Client: The site on this phage baseplate plug family protein, from Telmatospirillum sp. J64-1, mixes greasy side chains, scattered charges and exposed backbone along strands and loops. How does a nanobody satisfy them all?

Target: MSFYDIPLSGLPESFTIRLGGQDYRLTLRWCDAPEGGWLLDLAEAEGATLAAGLPLLPGVDLLAGHAHLGVGGKLWCHSPGGLPPGPGDLGTSAQLIFETDDEEDMP

Starting nanobody: QVQLVESGGGLVQAGGSLRLSCAASGSLSDVILMGWYRQAPGKQRELVAAISGDGYTYYADSVKGRFTISRDNAKNTVYLQMNSLKPGDTAVYYCNLEEREDYGRSPYWGQGTQVTVSS

The predicted pose of the binder on its target:
């Protein structure tokens, strides 16, 4: 297994990225509610939503409840002190990381 | 390859306005950010404003409320409207574009355009 840093702008954004041999669309949004924070949406490259509103929580596989999607890896949020990333933290102090499932060295 | 061409700099009186333009030529597929940096003599280059591919913006505290970044996707052009200019805004302004690779990024820079604000 290998670990890959996902390049992030640090702003809300949507982009296509290869995860586990297939292309997906990731959307990063900031929810400005009192219980809010950074949220991740996962979709097919063609636009069909697969999972939405996944909170960026450090220390857990963000895809843990979605193994049926067959993404072929795990998504981690790394953030200082194990705290959810703040509005300015993505792409600087906090990172989104893809871990591949097996002997494949490519994401 | 992407080339960035800046225009719109010049000499202006304090309190005046300028609009910088940066036209990107070449094929743009996966833009992380477009933005403007500036560098005054004897100082480090600093980020002034940035805009994401989806249109979200960032501004340095020193320019908030005075500068506006915008993008015309049809022309692959980013603009910096600079209002209420102060002598402290005097610098060379550089356009920057960061293109997304799979798990990396490729930066591109313009040649720079001089902005001089006289008192």
């Amino acid at each position: 297994m290998s670990f890959y840093d996902i390049p992030l702008s640090g702003l809300p954004e949507s982009f296509t990225i290869r995860l586990g041999g297939q292309d997906y669309r990731l959307t990063l949004r900031w929810c400005d509610a009192p219980e809010g924070g950074w949220l991740l949406d996962l979709a097919e490259a063609e636009g069909a939503t697969l999972a939405a509103g996944l909170p960026l929580l450090p220390g857990v596989d963000l895809l843990a409840g979605h193994a049926h999607l067959g993404v072929g890896g795990k998504l981690w949020c790394h953030s200082p002190g194990g705290l959810p990333p703040g509005p300015g933290d993505l792409g600087t102090s906090a990172q989104l990381i893809f871990e591949t499932d097996d002997e494949e060295d490519m994401p | 390859q992407v080339q960035l061409v800046e225009s719109g700099g010049g000499l202006v009186q304090a309190g005046g306005s300028l609009r910088l333009s940066c036209a990107a030529s070449g094929s743009l597929s996966d833009v992380i950010l477009m933005g403007w940096y500036r560098q005054a003599p004897g100082k480090q280059r600093e980020l002034v404003a940035a805009i994401s591919g989806d249109g979200y913006t960032y501004y340095a505290d020193s320019v908030k409320g005075r500068f506006t970044i915008s993008r015309d996707n049809a022309k692959n052009t980013v603009y910096l409207q600079m209002n209420s200019l102060k002598p402290g805004d005097t610098a060379v302004y550089y356009c920057n574009l960061e293109e997304r690779e799979d798990y990396g990024r490729s930066p591109y820079w313009g040649q720079g355009t001089q902005v001089t604000v006289s008192s």

Consultant: It has to cover hydrophobic surface without leaving buried polar groups unpaired. Every structure and outcome here is computed, not measured. Numbering is sequential along each chain, and mutations are always in the binder.

Client: Take D54R/Y58H/R100M. Asp54 contacts target Glu13 and hydrogen-bonds to Ser14's backbone; Tyr58 grazes Leu11. Arg100 salt-bridges Glu13, bonds to Pro7's backbone and touches Phe15. Does the modelled complex tighten or loosen?

Consultant: It loosens, with no reliable pose. Methionine cannot form that salt bridge, a possible cause among three simultaneous changes.

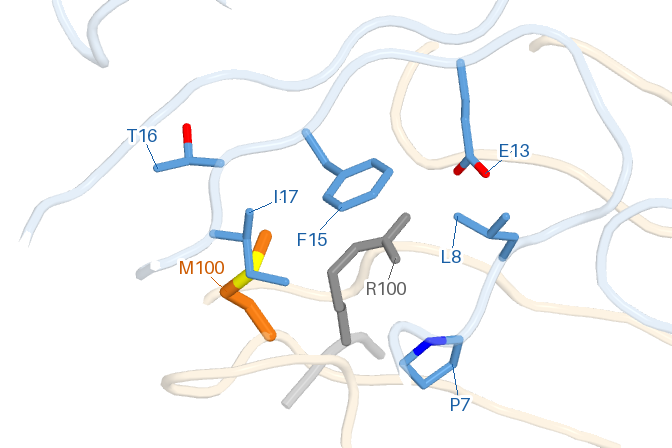
R100M near target Pro7, Glu13 and Phe15, with the old side chain gray, the new orange and target residues blue. Here and below, any dashes link polar atoms that lie close in one sampled model; only those that persist from model to model count as bonds in the text.

Client: Would D30R/Y56M be a gain or a loss? Asp30 has no steady contact, while Tyr56 in CDR2 rests against target Leu11 and Pro12.

Consultant: A predicted loss, and the placement becomes uncertain. Flexible methionine may cover those residues less well than a ring.

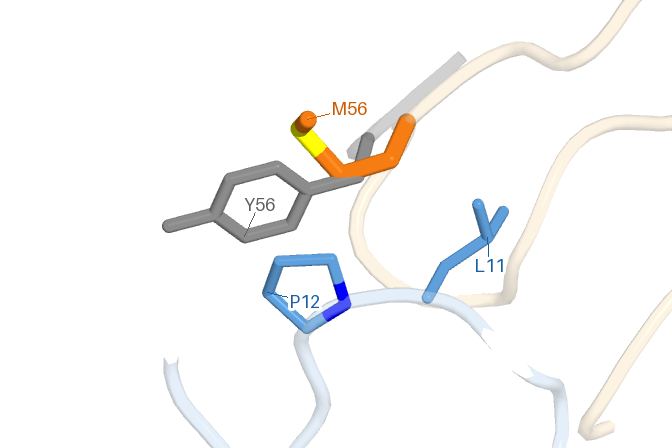
Y56M beside target Leu11 and Pro12.

Client: Does D54Y/Y56F, at those CDR2 contacts with target Glu13, Ser14, Leu11 and Pro12, improve binding?

Consultant: No, predicted binding worsens. Without a trustworthy pose, I cannot separate the added bulk at 54 from the missing hydroxyl at 56.

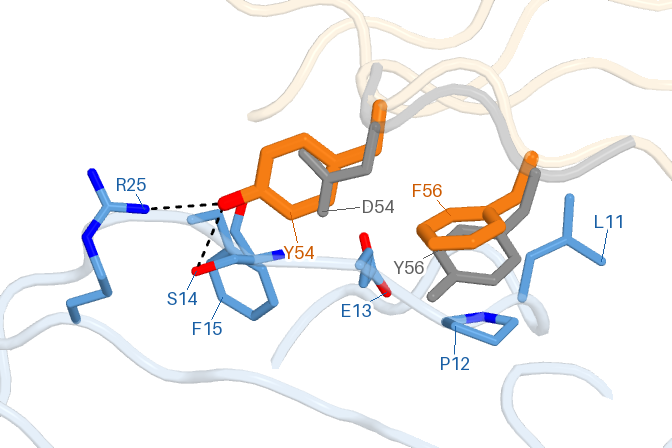
D54Y/Y56F along target Leu11 through Phe15.

Client: Is binding lost with I32V/T57Y? Ile32 in CDR1 lies against target Ser9, and Thr57 brushes Leu11.

Consultant: Yes, it declines in the prediction, with no clear docking position. Valine might fall short, or tyrosine might crowd the loop.

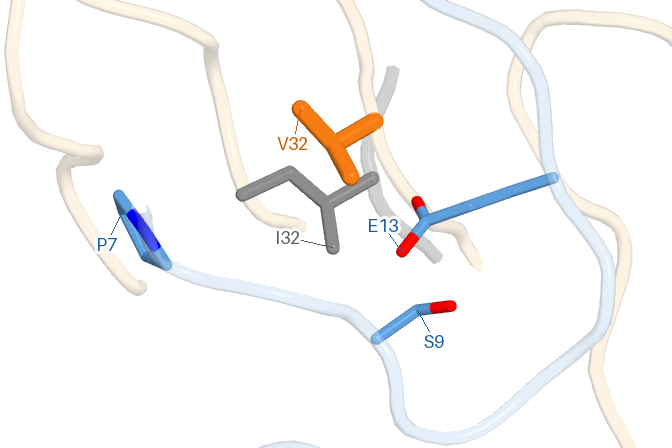
I32V near target Pro7, Ser9 and Glu13.

Client: How would you describe the impact of Y56R alone, replacing the ring against target Leu11 and Pro12?

Consultant: Negative, the model suggests, and the pose is unresolved. A charged side chain probably suits this hydrophobic patch poorly.

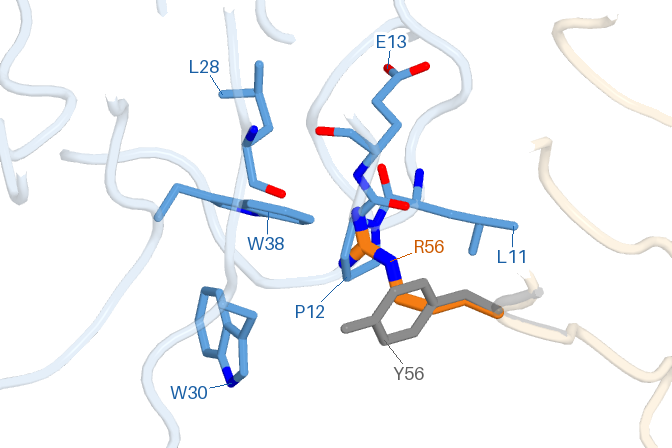
Y56R laid onto the earlier design's pose, near target Leu11, Pro12 and Glu13.

Client: The binder's Pro107, in CDR3, has no steady target contact. Does P107D tighten or loosen the computed complex?

Consultant: It tightens it, and this mutant becomes the parent sequence. Aspartate makes no steady contact either, so the interface offers no explanation.

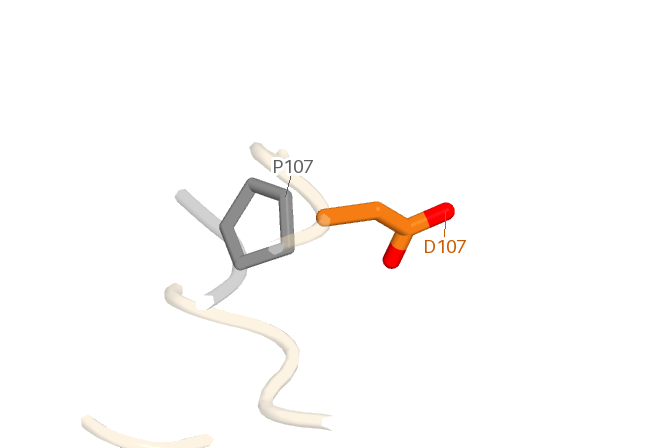
P107D, with no target residue close enough to draw.

Client: Would Y56F/E99R be a gain or a loss? Tyr56 covers target Leu11 and Pro12; Glu99 has no stable partner there.

Consultant: A large predicted loss, with no dependable pose. Reversing the charge at 99 could disturb CDR3, though its effect isn't isolated.

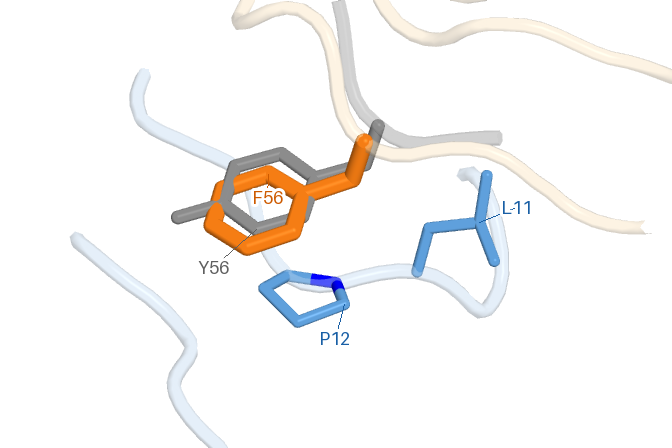
Y56F beside target Leu11 and Pro12.

Client: Does S52N/Y58N/D102E improve binding? Ser52 touches target Leu11, Tyr58 skims it, and Asp102 skims Pro7 and Ile17.

Consultant: Yes, greatly in the model, making this the parent sequence. Asn52 keeps Leu11 and hydrogen-bonds to Ser9 and Pro12's backbone. Asn58 settles against Leu11, while Glu102 stays peripheral. An amide can both donate and accept hydrogen bonds, which plausibly suits this loop, but the three mutations share the credit.

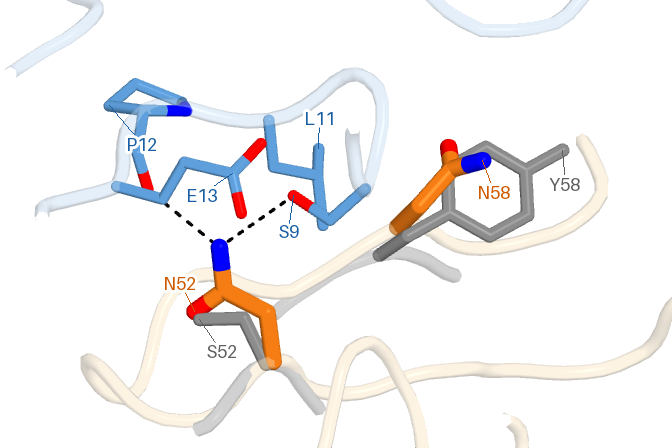
S52N/Y58N around target Ser9, Leu11 and Pro12.

Client: Is binding lost with M34R/Y56F/S106A? Of the old residues, only Tyr56 steadily touches the target, at Leu11 and Pro12.

Consultant: No, the prediction shows a gain, and the mutant is carried forward. Phe56 keeps both contacts; Arg34 and Ala106 make no lasting ones. The hydroxyl looks dispensable here, but Y56F also appeared in losing mutants, so context seems to matter.

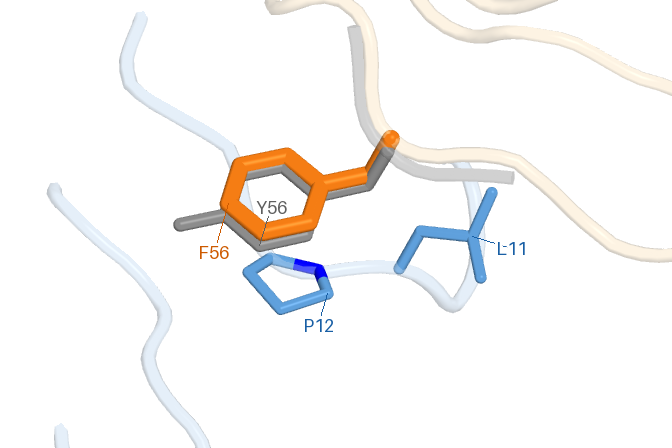
Y56F against target Leu11 and Pro12.

Client: What is the impact of F56S/N58K/E99K? Phe56 and Asn58 both meet target Leu11, Phe56 also meets Pro12, and Glu99 lacks steady contact.

Consultant: Strongly negative, as computed. Ser56 and Lys58 still touch Leu11 and bond to the backbones of Pro12 and Ser9 respectively, but binder Leu33 loses Ser9. The new bonds may not repay the missing ring, and a positive charge at 99 again accompanies a large drop.

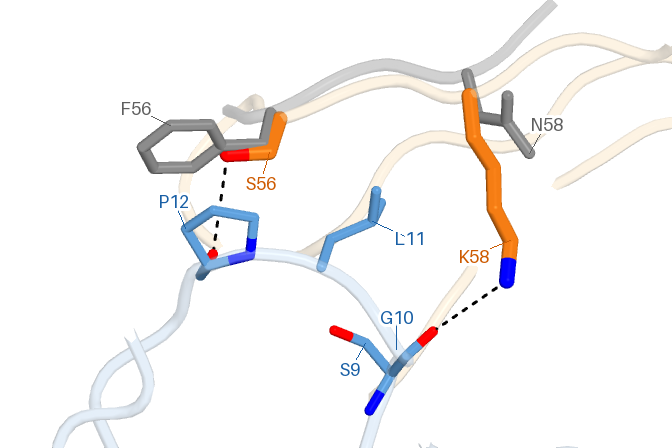
F56S/N58K along target Ser9 through Pro12.

Client: Does I32F, enlarging the residue against target Ser9, tighten or loosen the modelled complex?

Consultant: It loosens it. Phe32 reaches Pro7 and Leu8 as well as Ser9, but binder Tyr103 loses Ile6, Ile17 and its bond to Arg18's backbone. Extra bulk in CDR1 apparently unseats CDR3.

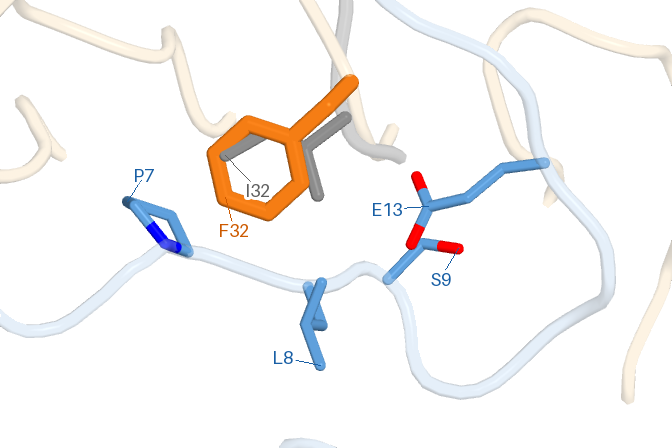
I32F near target Pro7, Leu8 and Ser9.

Client: Would D54H/G104L be a gain or a loss? Asp54 touches target Glu13 and bonds to Ser14's backbone; Gly104 grazes Pro7.

Consultant: A predicted gain, giving a new parent sequence. His54 keeps those interactions and also leans on Ser14, though binder Asn52 loses some packing against Ser9. Leu104 only grazes Pro7. Removing an acid beside Glu13 may ease repulsion, or leucine may stiffen CDR3.

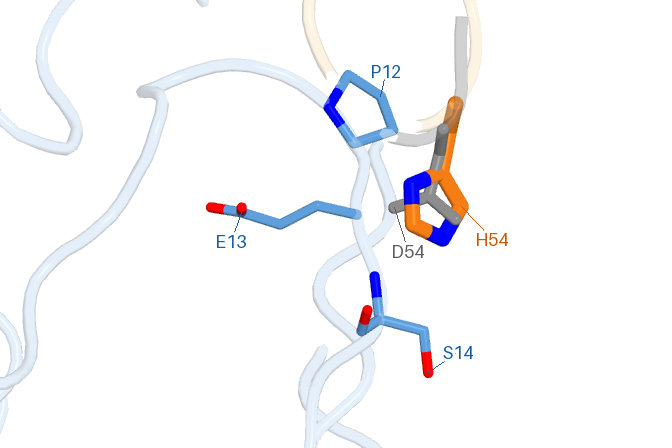
D54H beside target Pro12, Glu13 and Ser14.

Client: Does L33P/L104S improve binding? Leu33 rests on target Ser9, and Leu104 brushes Pro7.

Consultant: No, predicted binding is much worse, and no convincing pose emerges. Proline removes a backbone hydrogen-bond donor and might distort CDR1, although serine could contribute.

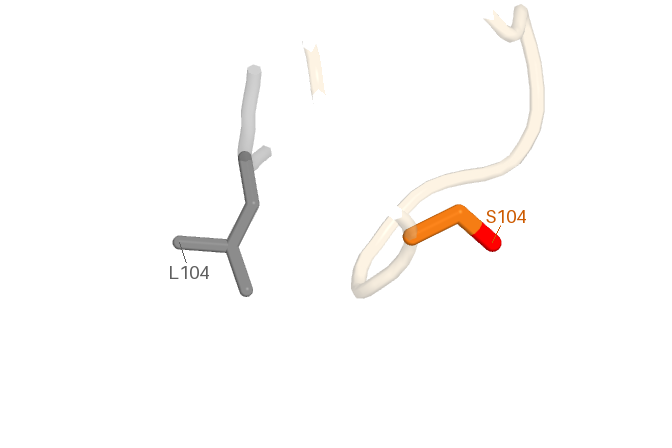
L104S laid onto the earlier design's pose, with no target residue close enough to draw.

Client: Is binding lost with F56L/L104Y? Phe56 covers target Leu11 and Pro12, while Leu104 is at Pro7's fringe.

Consultant: Yes, it falls sharply in the model. Leu56 retains both partners, and Tyr104 just brushes Pro7 and Met106. The contacts hardly explain it; a flat ring may simply fit better at 56.

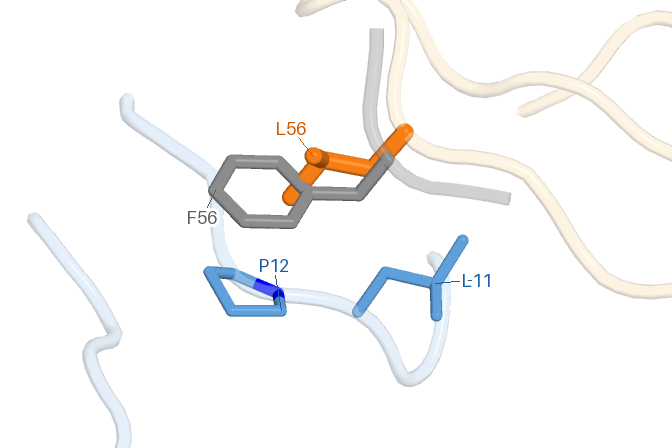
F56L against target Leu11 and Pro12.

Client: How would you describe L33G/Y103L/L104G? Leu33 meets target Ser9 and Leu104 skims Pro7. Tyr103 nestles among target Tyr4, Ile6, Ile17, Phe98 and Pro107, and bonds to Arg18's backbone.

Consultant: Strongly negative in the prediction, with no credible placement. Two glycines may leave the loops too mobile, while leucine gives up the aromatic ring.

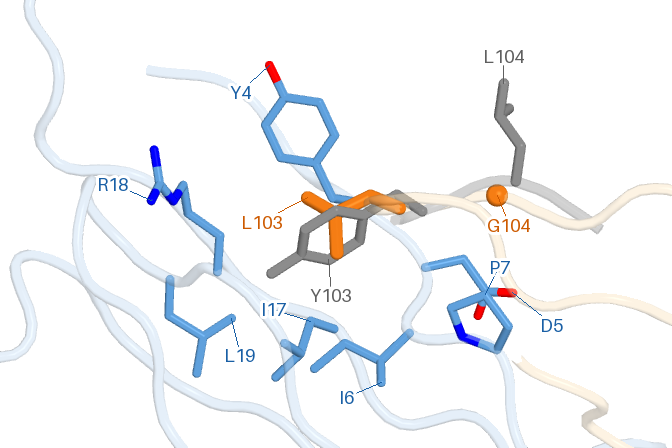
Y103L/L104G near target Tyr4, Ile6, Ile17 and Arg18.

Client: Does Y103I alone, in that hydrophobic cluster, tighten or loosen the computed complex?

Consultant: It loosens it greatly. Ile103 touches target Tyr4, Ile17, Met106 and Pro107, but loses Ile6, Phe98 and the Arg18 bond. Hydrophobicity alone seems insufficient without tyrosine's reach and hydroxyl.

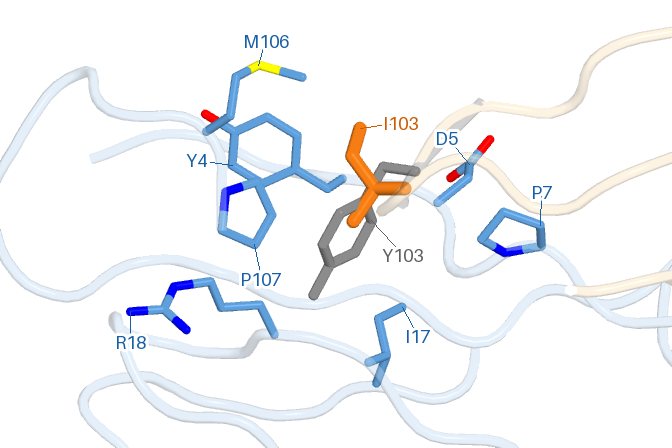
Y103I near target Tyr4, Ile17, Arg18, Met106 and Pro107.

Client: Would H54S/Y103G/L104G be a gain or a loss? It replaces the histidine at target Glu13 and Ser14, that tyrosine, and the leucine near Pro7.

Consultant: A predicted loss. Gly103 holds nothing steadily, the likely cost, and Gly104 grazes Pro7. Ser54 keeps Glu13 and the Ser14 backbone bond, and binder Asn52 regains its packing against Ser9. The contacts don't explain why this drop is milder than with Y103I.

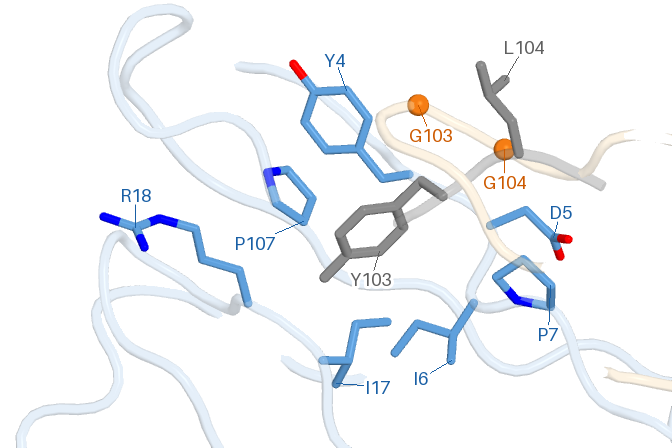
Y103G/L104G near target Tyr4, Ile6, Pro7 and Ile17.

Client: Does H54D/Y103L/L104G, replacing the same three residues, improve binding?

Consultant: No, modelled binding worsens. Leu103 keeps only target Tyr4 and Ile17, probably underfilling the site. Asp54 retains Glu13 and the Ser14 bond, Gly104 skims Pro7, and binder Asn52 again packs against Ser9. Leu33 is kept here, so L33G may have deepened the earlier Y103L/L104G loss.

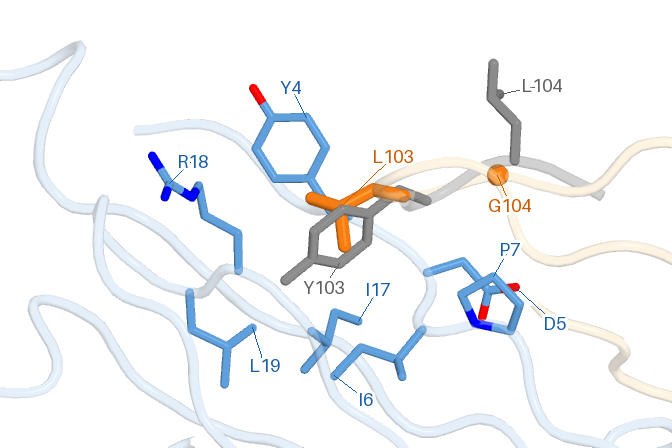
Y103L/L104G beside target Tyr4, Ile17 and Arg18.

Client: Which design comes out best overall?

Consultant: The one combining P107D, S52N/Y58N/D102E, M34R/Y56F/S106A and D54H/G104L. Its predicted binding is far better than the start's, with a confidently modelled interface.

Final nanobody: QVQLVESGGGLVQAGGSLRLSCAASGSLSDVILRGWYRQAPGKQRELVAAINGHGFTNYADSVKGRFTISRDNAKNTVYLQMNSLKPGDTAVYYCNLEEREEYLRADYWGQGTQVTVSS

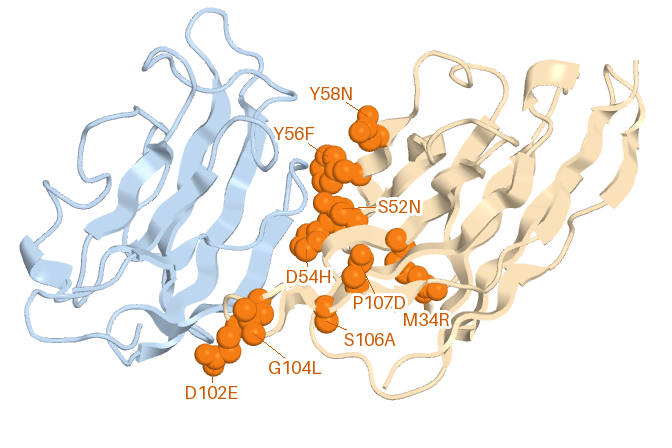
The final complex, with the target pale blue, the binder pale orange and side chains that differ from the start as orange spheres.

Client: So what does this target want from a binder?

Consultant: The predictions favor tyrosine at 103, filling the cluster around target Tyr4, Ile6 and Ile17 while bonding to Arg18's backbone. Binder Arg100 pairs with Glu13, and it and Arg105 bond to the backbones of Pro7 and Leu8, although neither was mutated alone.

In CDR2, they favor an aromatic ring at 56 over target Leu11 and Pro12, asparagines at 52 and 58 along that loop, and histidine at 54 beside Glu13 and Ser14. In CDR1, Ile32 and Leu33 supply medium-sized hydrophobic side chains against target Ser9.

They argue against replacing Tyr103, putting arginine at 56 or adding bulk at 32. Positive charge at 99, proline or glycine at 33, and replacing Leu104 also look unfavorable, though only from combined mutations. An added contact is worth little if it displaces a better one.